# Substitutions in a nanobody against a Pseudomonas DUF2508 protein

The target is a DUF2508 family protein from Pseudomonas: MSRTERINRELAHNARLFAEADRLDVQAYELLNTDHVDDDRLALFSQAKQLANEKYLEARNDWLRIKQLMDRGD

The starting nanobody, numbered sequentially rather than by an antibody scheme: QLQLVESGGGLVQAGGSLRLSCTASGRYDDIGWFRQGPGKEREFVALIKASNGRTYYADSVKGRFTISRDNAKNTLYLQMNSLKSEDTAVYYCAAAVEVRSTGELVFYWGKGTRVTVSS

Predicted complex (target, then binder):
């Protein structure tokens, strides 16, 4: 596998991580779409947002790793 | 403590329009509107994610209500069009703020502004 092919694979995987983070975030807001928003519902929203934020951090850290690989002069 | 002050509530005829405002005293991660109608539980209306400006709406208000903000004034708006009697409620501004140590969102609430839609 060429360096270019390897980097493109890494970028494609990274794009999927960001897409999953966005999906989790949107799903968190869906938890609010009800006519009964009590404290339990708000706690579920908070937990769902924390999961989305964790995935987003994973995606950002992976992006930084890929950027460092590209910058090392390959 | 984050403070939220709503305004713009009032009496309006069905089919009419009204614009609500909410001024926030600090930063937030999410801000929006909830409402509680007579004899009903609190329900979601609309929310903005502060970091990217993405908006979310309850199905019952999509196409009729528009949430927006003016970041320079730290002010949130709800433009309500095509109002119906079932929109009669106390409207609450609410903001979520992430606690850095735990990552949990804490909600702060305004005192509410009353909207009455007459037939």
């Amino acid at each position: 596998m060429s360096r270019t092919e390897r980097i493109n694979r890494e970028l494609a995987h990274n794009a999927r991580l960001f897409a999953e983070a966005d999906r989790l975030d949107v799903q968190a807001y869906e938890l609010l779409n009800t006519d009964h928003v009590d404290d339990d519902r708000l706690a579920l929203f908070s937990q769902a947002k924390q999961l989305a934020n964790e995935k987003y951090l994973e995606a950002r850290n992976d992006w930084l790793r890929i950027k460092q690989l590209m910058d090392r002069g390959d | 403590q984050l403070q939220l002050v709503e305004s713009g509530g009032g009496l309006v005829q069905a089919g009419g329009s009204l614009r609500l405002s909410c001024t926030a005293s600090g930063r937030y991660d999410d801000i929006g509107w909830f409402r509680q109608g007579p004899g009903k539980e609190r329900e979601f209306v609309a929310l903005i994610k502060a970091s990217n400006g993405r908006t979310y709406y309850a199905d019952s208000v999509k196409g009729r209500f528009t949430i927006s903000r003016d970041n320079a004034k730290n002010t949130l708006y709800l433009q309500m069009n095509s109002l119906k009697s079932e929109d009669t409620a106390v409207y609450y501004c609410a903001a979520a703020v992430e606690v850095r140590s735990t990552g949990e969102l804490v909600f702060y609430w305004g005192k509410g502004t009353r909207v009455t839609v007459s037939s």

All structures and binding outcomes here are computed predictions, with no experiments behind them.

## R54S

R54, in the binder's CDR2 loop, forms a salt bridge with target D22. Which way does predicted affinity move with R54S?

Downward. The variant has no reliable pose, perhaps because serine is too small to cover this edge of the site. The starting nanobody remains the parent sequence.

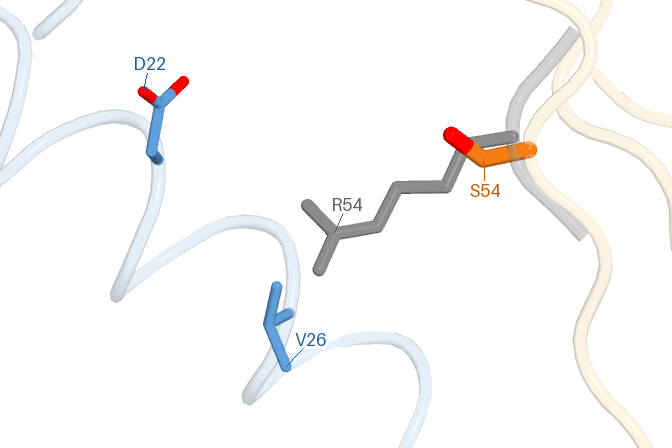
R54S near target D22 and V26, with the old side chain gray, the new one orange and target residues blue. In every panel, a dashed line is a polar contact in that particular model; some don't hold up in repeat predictions, and the text doesn't count them.

## Y56F/G103I/L105D

Binder Y56 rests on target Y29. In CDR3, G103 grazes target Q50, while L105 contacts target F45, S46 and K49 and makes a backbone hydrogen bond to S46. Is Y56F/G103I/L105D a stronger binder?

No, it is predicted to be much weaker, and is dropped. No dependable pose emerges. Burying aspartate beside a phenylalanine could be costly, though the other substitutions may contribute.

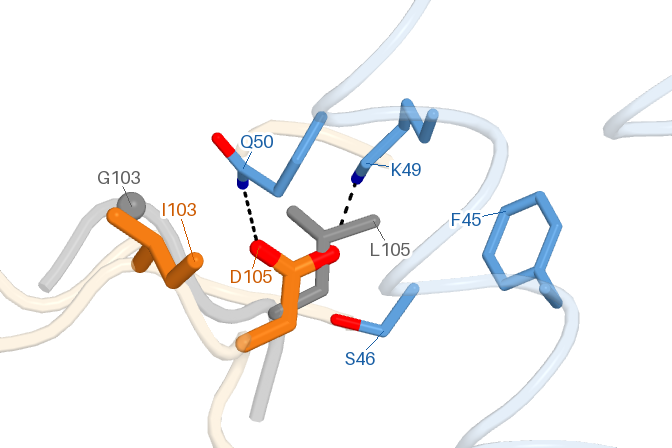
L105D and G103I with target F45, S46, K49 and Q50.

## V106I

V106, in the binder's CDR3, has no lasting target contact. Would you call V106I stronger or weaker?

Weaker, by prediction, so valine stays. The pose becomes uncertain, and the contacts do not explain why.

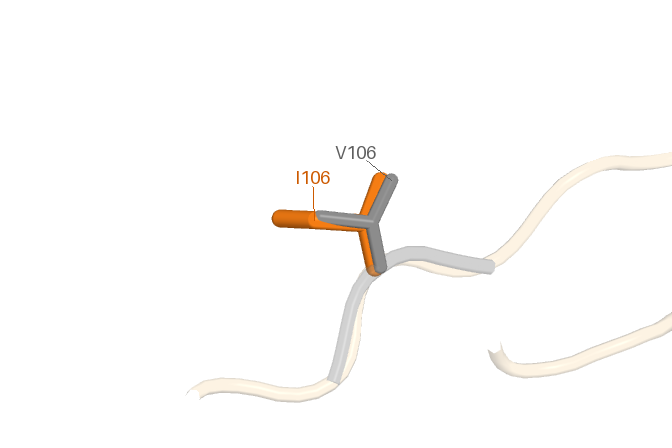
V106I, with no target residue close enough to draw.

## D30T/T102S/E104K

D30, in CDR1, lies against target Y29, hydrogen-bonds to it and forms a salt bridge with target K49. Binder T102 and E104 brush target Q50, and E104 also brushes target S46. Where does affinity go with D30T/T102S/E104K?

Predicted affinity falls, and the parent sequence stands. The variant cannot be placed with confidence. Branched threonine may fit poorly against target Y29, but its effect is not isolated.

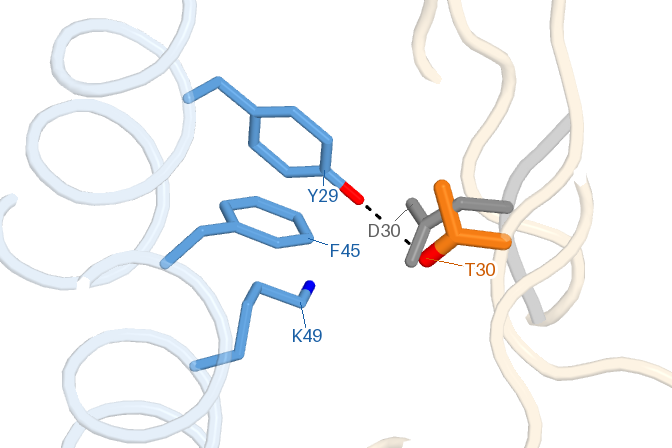
D30T with target Y29, F45 and K49.

## Y56K/E98R/E104D

Binder Y56 leans on target Y29, while E98 skims target N53 and E104 skims target S46 and Q50. Does Y56K/E98R/E104D bind more strongly?

No, predicted binding is far weaker, and the design is discarded. Without a trustworthy pose, one guess is that charged lysine is a poor partner for this patch of the target.

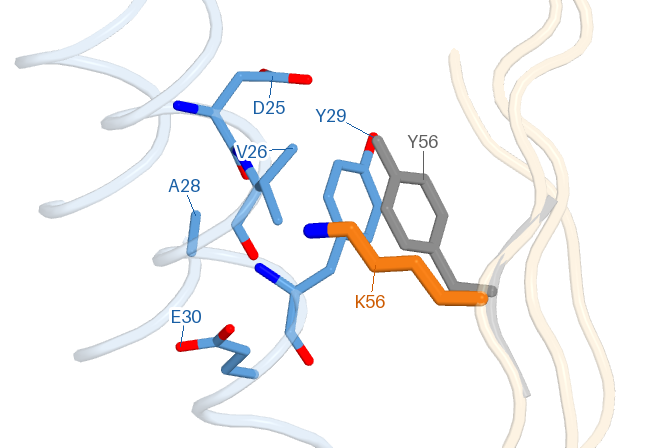
Y56K, overlaid on the parent's pose, near target V26, Y29 and E30.

## Y56W/E104K

This pair enlarges the binder's ring against target Y29 and reverses a charge lightly touching target S46 and Q50. Should Y56W/E104K be stronger or weaker?

Much weaker in the prediction, so neither substitution is kept. The binder finds no convincing placement. Either tryptophan's bulk or the new positive charge could be responsible.

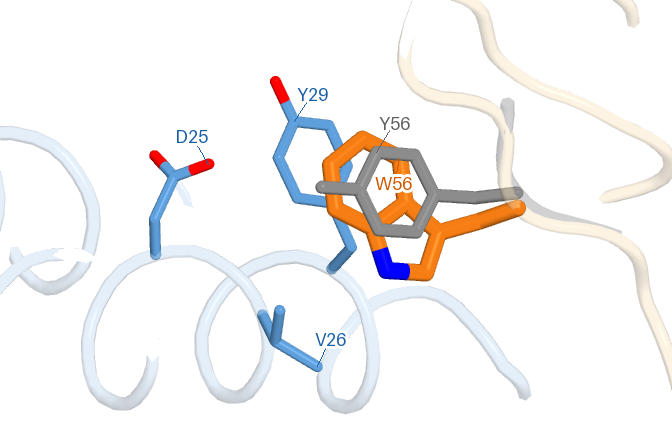
Y56W, overlaid on the parent's pose, near target D25, V26 and Y29.

## D30M/K49E/L105E

Binder D30 forms a salt bridge with target K49, and the binder's own K49 forms one with target D25; both touch target Y29. Binder L105 covers target F45, S46 and K49. Which way does D30M/K49E/L105E move predicted affinity?

Sharply downward, leaving the parent sequence in place. No firm pose results. Both charge pairs are removed, and the glutamates would probably face an acidic and an aromatic residue, neither a natural partner.

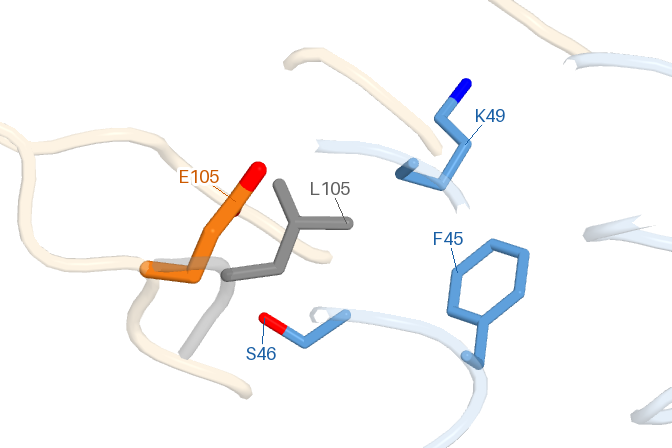
L105E, overlaid on the parent's pose, with target F45, S46 and K49.

## R54Y

Here tyrosine replaces the binder arginine that pairs with target D22. Is R54Y a stronger binder?

Yes, it is predicted to be stronger, and it becomes the parent sequence. The salt bridge is gone and Y54 makes no consistent target contact, so the contacts leave the gain unexplained. Since serine did worse, a large ring may suit the position.

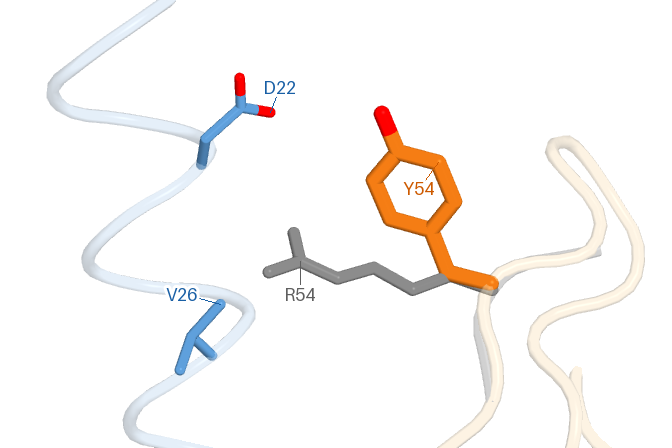
R54Y with target D22 and V26.

## E98N

E98, in the binder's CDR3, only just reaches target N53. Would E98N give a stronger or weaker binder?

Weaker, as modelled, so glutamate stays. Asparagine makes the same glancing contact, which offers no explanation. The lost charge or length might matter to the loop itself.

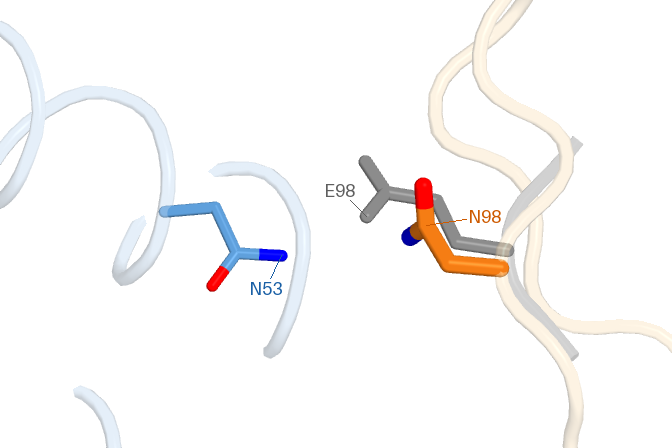
E98N beside target N53.

## K49R/A96L/F107I

Binder K49 touches target Y29 and pairs with target D25, close to the like charge of target K49. Binder A96 has no stable contact, and F107 sits on target L42 and F45. What happens to affinity with K49R/A96L/F107I?

It is predicted to drop steeply, and nothing carries forward. The pose is unresolved. Isoleucine may fail to replace the flat ring against target F45, although either other substitution could also hurt.

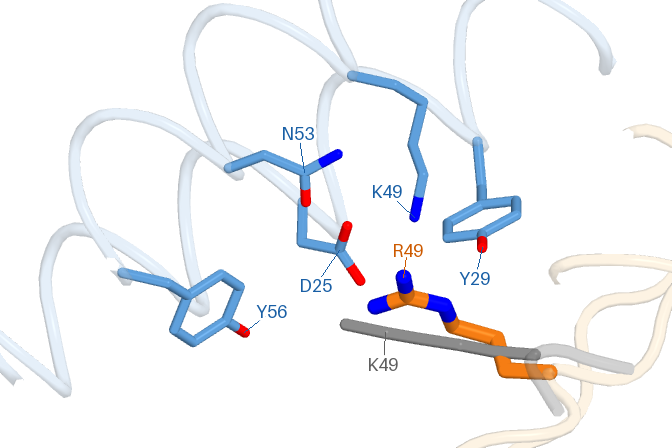
Binder K49R, overlaid on the parent's pose, with target D25, Y29 and K49.

## T102Q

Binder T102 makes only marginal contact with target Q50. Does T102Q bind more tightly?

No, it is computed to be far weaker, with no credible pose, and threonine stays. So faint a contact cannot explain the loss; threonine may instead help shape CDR3.

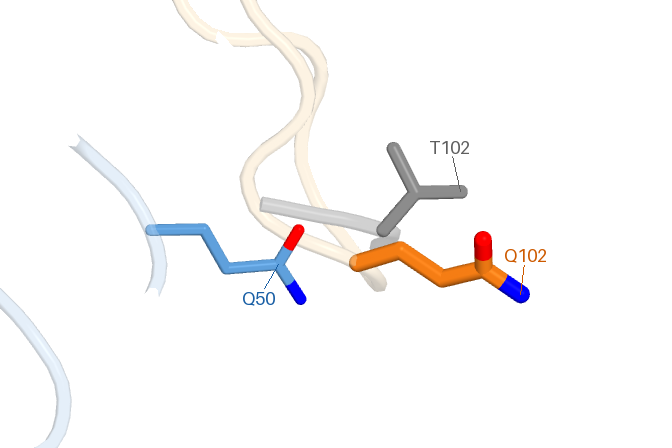
T102Q beside target Q50.

## L47I/G103R

L47, at the start of the binder's CDR2, contacts target Y29, and G103 grazes target Q50. Would you expect L47I/G103R to be stronger or weaker?

Stronger, says the prediction, and both join the parent sequence. I47 reaches target L32 as well as Y29, while R103 lies against target Q50. Either added contact could help.

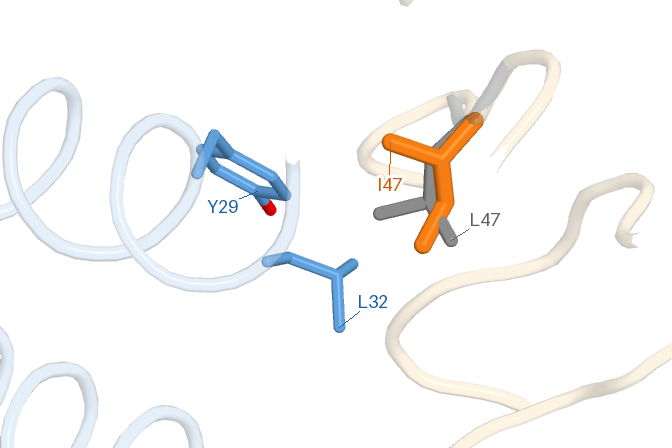
L47I with target Y29 and L32.

## I47L

Binder I47 spans target Y29 and L32. With R103 retained, which way does I47L move affinity?

Far downward in the prediction, so isoleucine stays. Leucine keeps target Y29 but loses L32. This reversal isolates position 47 and suggests that isoleucine's branching fits the hydrophobic patch better, despite the two side chains' equal size.

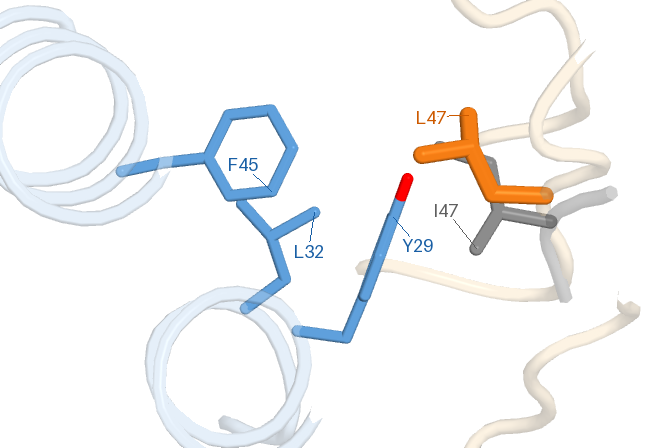
I47L with target Y29, L32 and F45.

## Y56W/F107L

Binder Y56 contacts target Y29, and F107 covers target L42 and F45. Is Y56W/F107L a stronger binder?

No, it is predicted to be weaker and is set aside. W56 still meets target Y29 and L107 keeps target L42, but both L107 and binder L105 lose target F45. Binder F44 also loses its backbone hydrogen bond with target T34. These losses apparently outweigh gains such as a salt bridge from binder R42 to target D39.

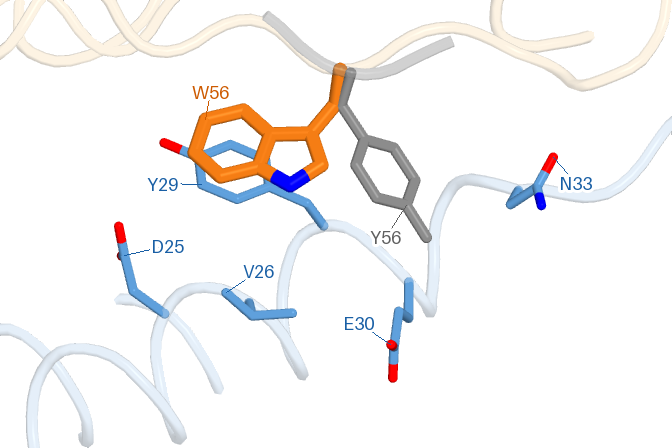
Y56W with target V26, Y29, E30 and N33.

## E104D/F107L

This design shortens binder E104, which skims target S46 and Q50, and removes the ring resting on target L42 and F45. Is E104D/F107L stronger or weaker?

Much weaker, by prediction, and it is dropped. D104 brushes only target Q50. Again, binder positions 105 and 107 lose target F45 and binder F44 loses its backbone bond, despite new contacts elsewhere. The repetition points toward F107L, though it is never tested alone.

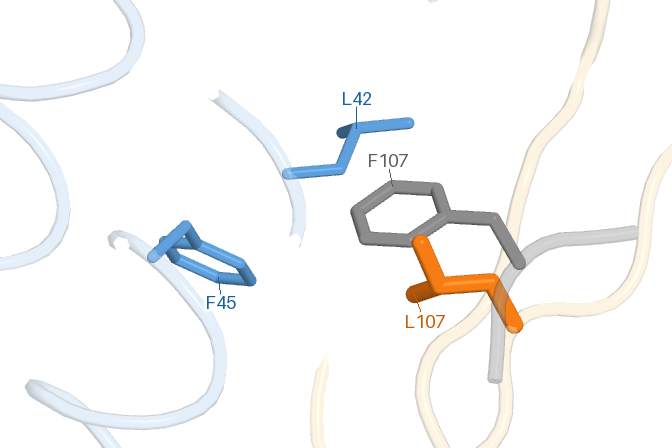
F107L with target L42 and F45.

## D30N/I47R

Binder D30 hydrogen-bonds to target Y29, and I47 nestles against target Y29 and L32. Where does D30N/I47R send predicted affinity?

Steeply downward, so the parent sequence holds. The complex has no reliable arrangement. The likelier cause is arginine, which brings a long, charged side chain to a hydrophobic spot sensitive even to leucine.

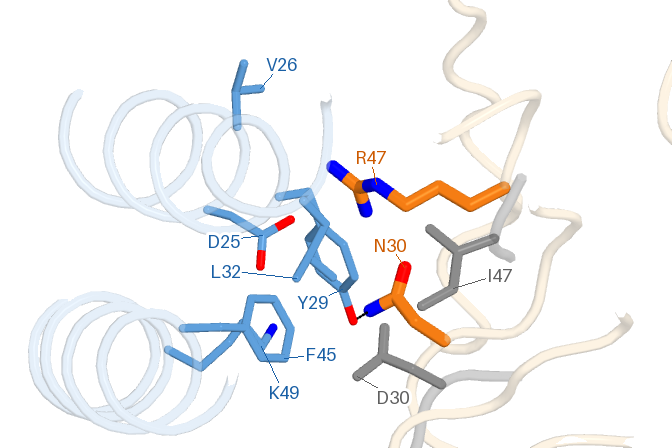
D30N and I47R with target Y29, L32, F45 and K49.

## D30N/Y56L/L105F

Binder D30 and Y56 both touch target Y29, while L105 lies across target F45, S46 and K49. Does D30N/Y56L/L105F bind more strongly?

Yes, predicted binding improves, and all three enter the parent sequence. N30 keeps the hydrogen bond to target Y29, and L56 contacts target Y29, E30 and N33. F105 retains target S46 and K49 but gives up F45.

Elsewhere, binder Y54 settles onto target V26 and Y29, and binder F107 gains target L32 as binder F34 loses it. Broader packing around target Y29 may explain the gain, but no single substitution can claim it.

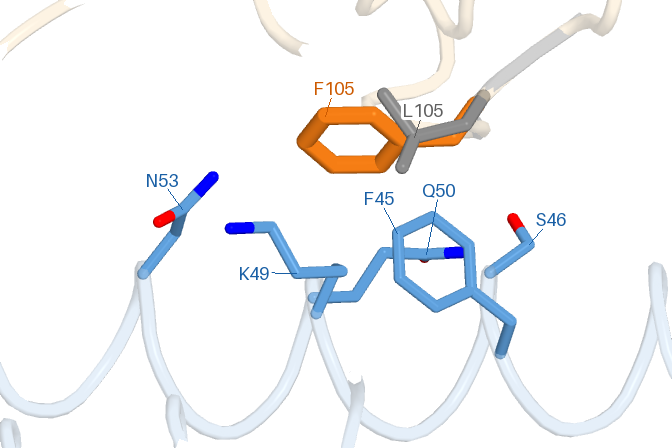
L105F with target F45, S46, K49, Q50 and N53.

## Y54K/F105Y/F107L

Three binder rings change: Y54 on target V26 and Y29, F105 on target S46 and K49, and F107 on target L32, L42 and F45. Would you call Y54K/F105Y/F107L stronger or weaker?

Far weaker, as computed, and it is discarded. K54 forms a salt bridge with target D22, and Y105 picks up target F45 as L107 loses it. The pose shifts, breaking framework contacts with target H36 and V37, including binder R42's backbone hydrogen bond. The new contacts seem unable to make up for that disruption.

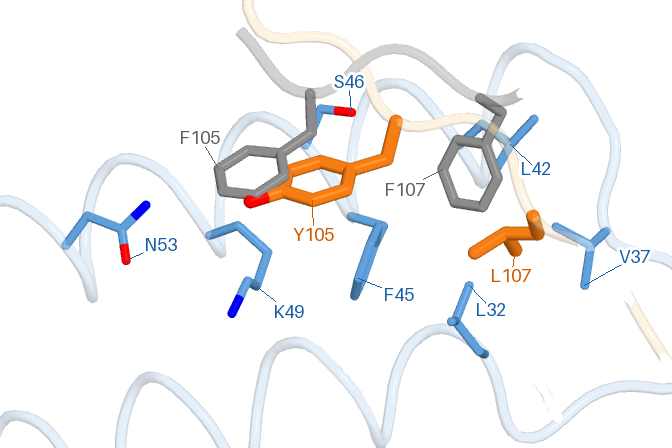
F105Y and F107L with target L32, L42, F45, S46 and K49.

## N30Q/I47M/E98N

Binder N30 hydrogen-bonds to target Y29, I47 presses against the same ring, and E98 grazes target N53. Which way does affinity move with N30Q/I47M/E98N?

Far downward in the prediction, so the parent sequence is unchanged. No clear pose emerges. Longer, more flexible side chains may fit poorly around target Y29, and E98N has already proved unfavorable alone in an earlier parent.

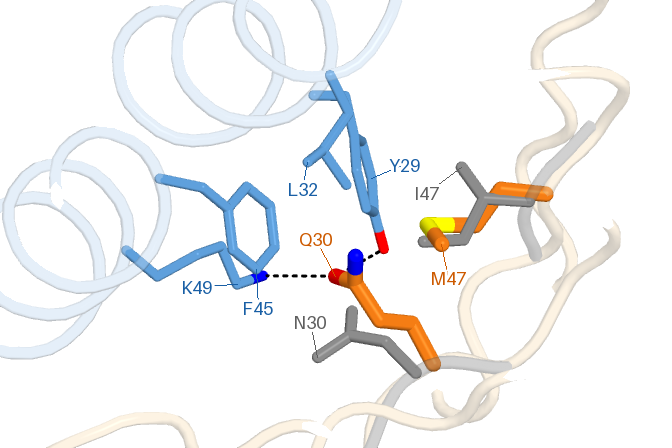
N30Q and I47M with target Y29, L32, F45 and K49.

## What this target wants from a binder

The best design carries D30N/L47I/R54Y/Y56L/G103R/L105F, has a confidently modelled interface and is predicted to bind far better than the start: QLQLVESGGGLVQAGGSLRLSCTASGRYDNIGWFRQGPGKEREFVAIIKASNGYTLYADSVKGRFTISRDNAKNTLYLQMNSLKSEDTAVYYCAAAVEVRSTREFVFYWGKGTRVTVSS

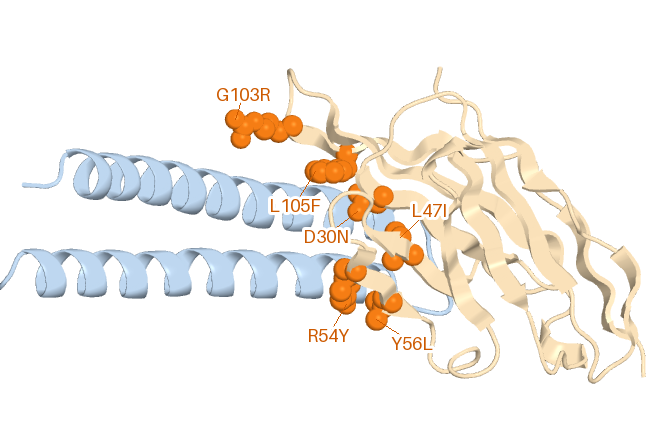
The final complex, with the target pale blue, the binder pale orange and side chains that differ from the start as orange spheres.

The predictions favor surrounding target Y29 with well-fitted binder side chains: a short hydrogen-bonding residue at 30, isoleucine at 47, tyrosine at 54 and leucine at 56, alongside binder K49, which pairs with target D25. Single substitutions support I47 and Y54, whereas N30, L56, R103 and F105 succeed as parts of combinations.

In CDR3, they favor phenylalanine at 107 over target L32, L42 and F45, a large hydrophobic residue at 105 against target S46 and K49, and arginine at 103 along target Q50. They also favor preserving the framework's hold on the target loop, where binder R42 and F44 make backbone hydrogen bonds with target V37 and T34.

The predictions disfavor designs that put a charge at binder positions 47, 56 or 105, or remove the ring at 107, and an added salt bridge does not rescue those that lose packing and backbone bonds. Even CDR3 residues with little or no target contact deserve care, since E98N, T102Q and V106I each weaken predicted binding on their own.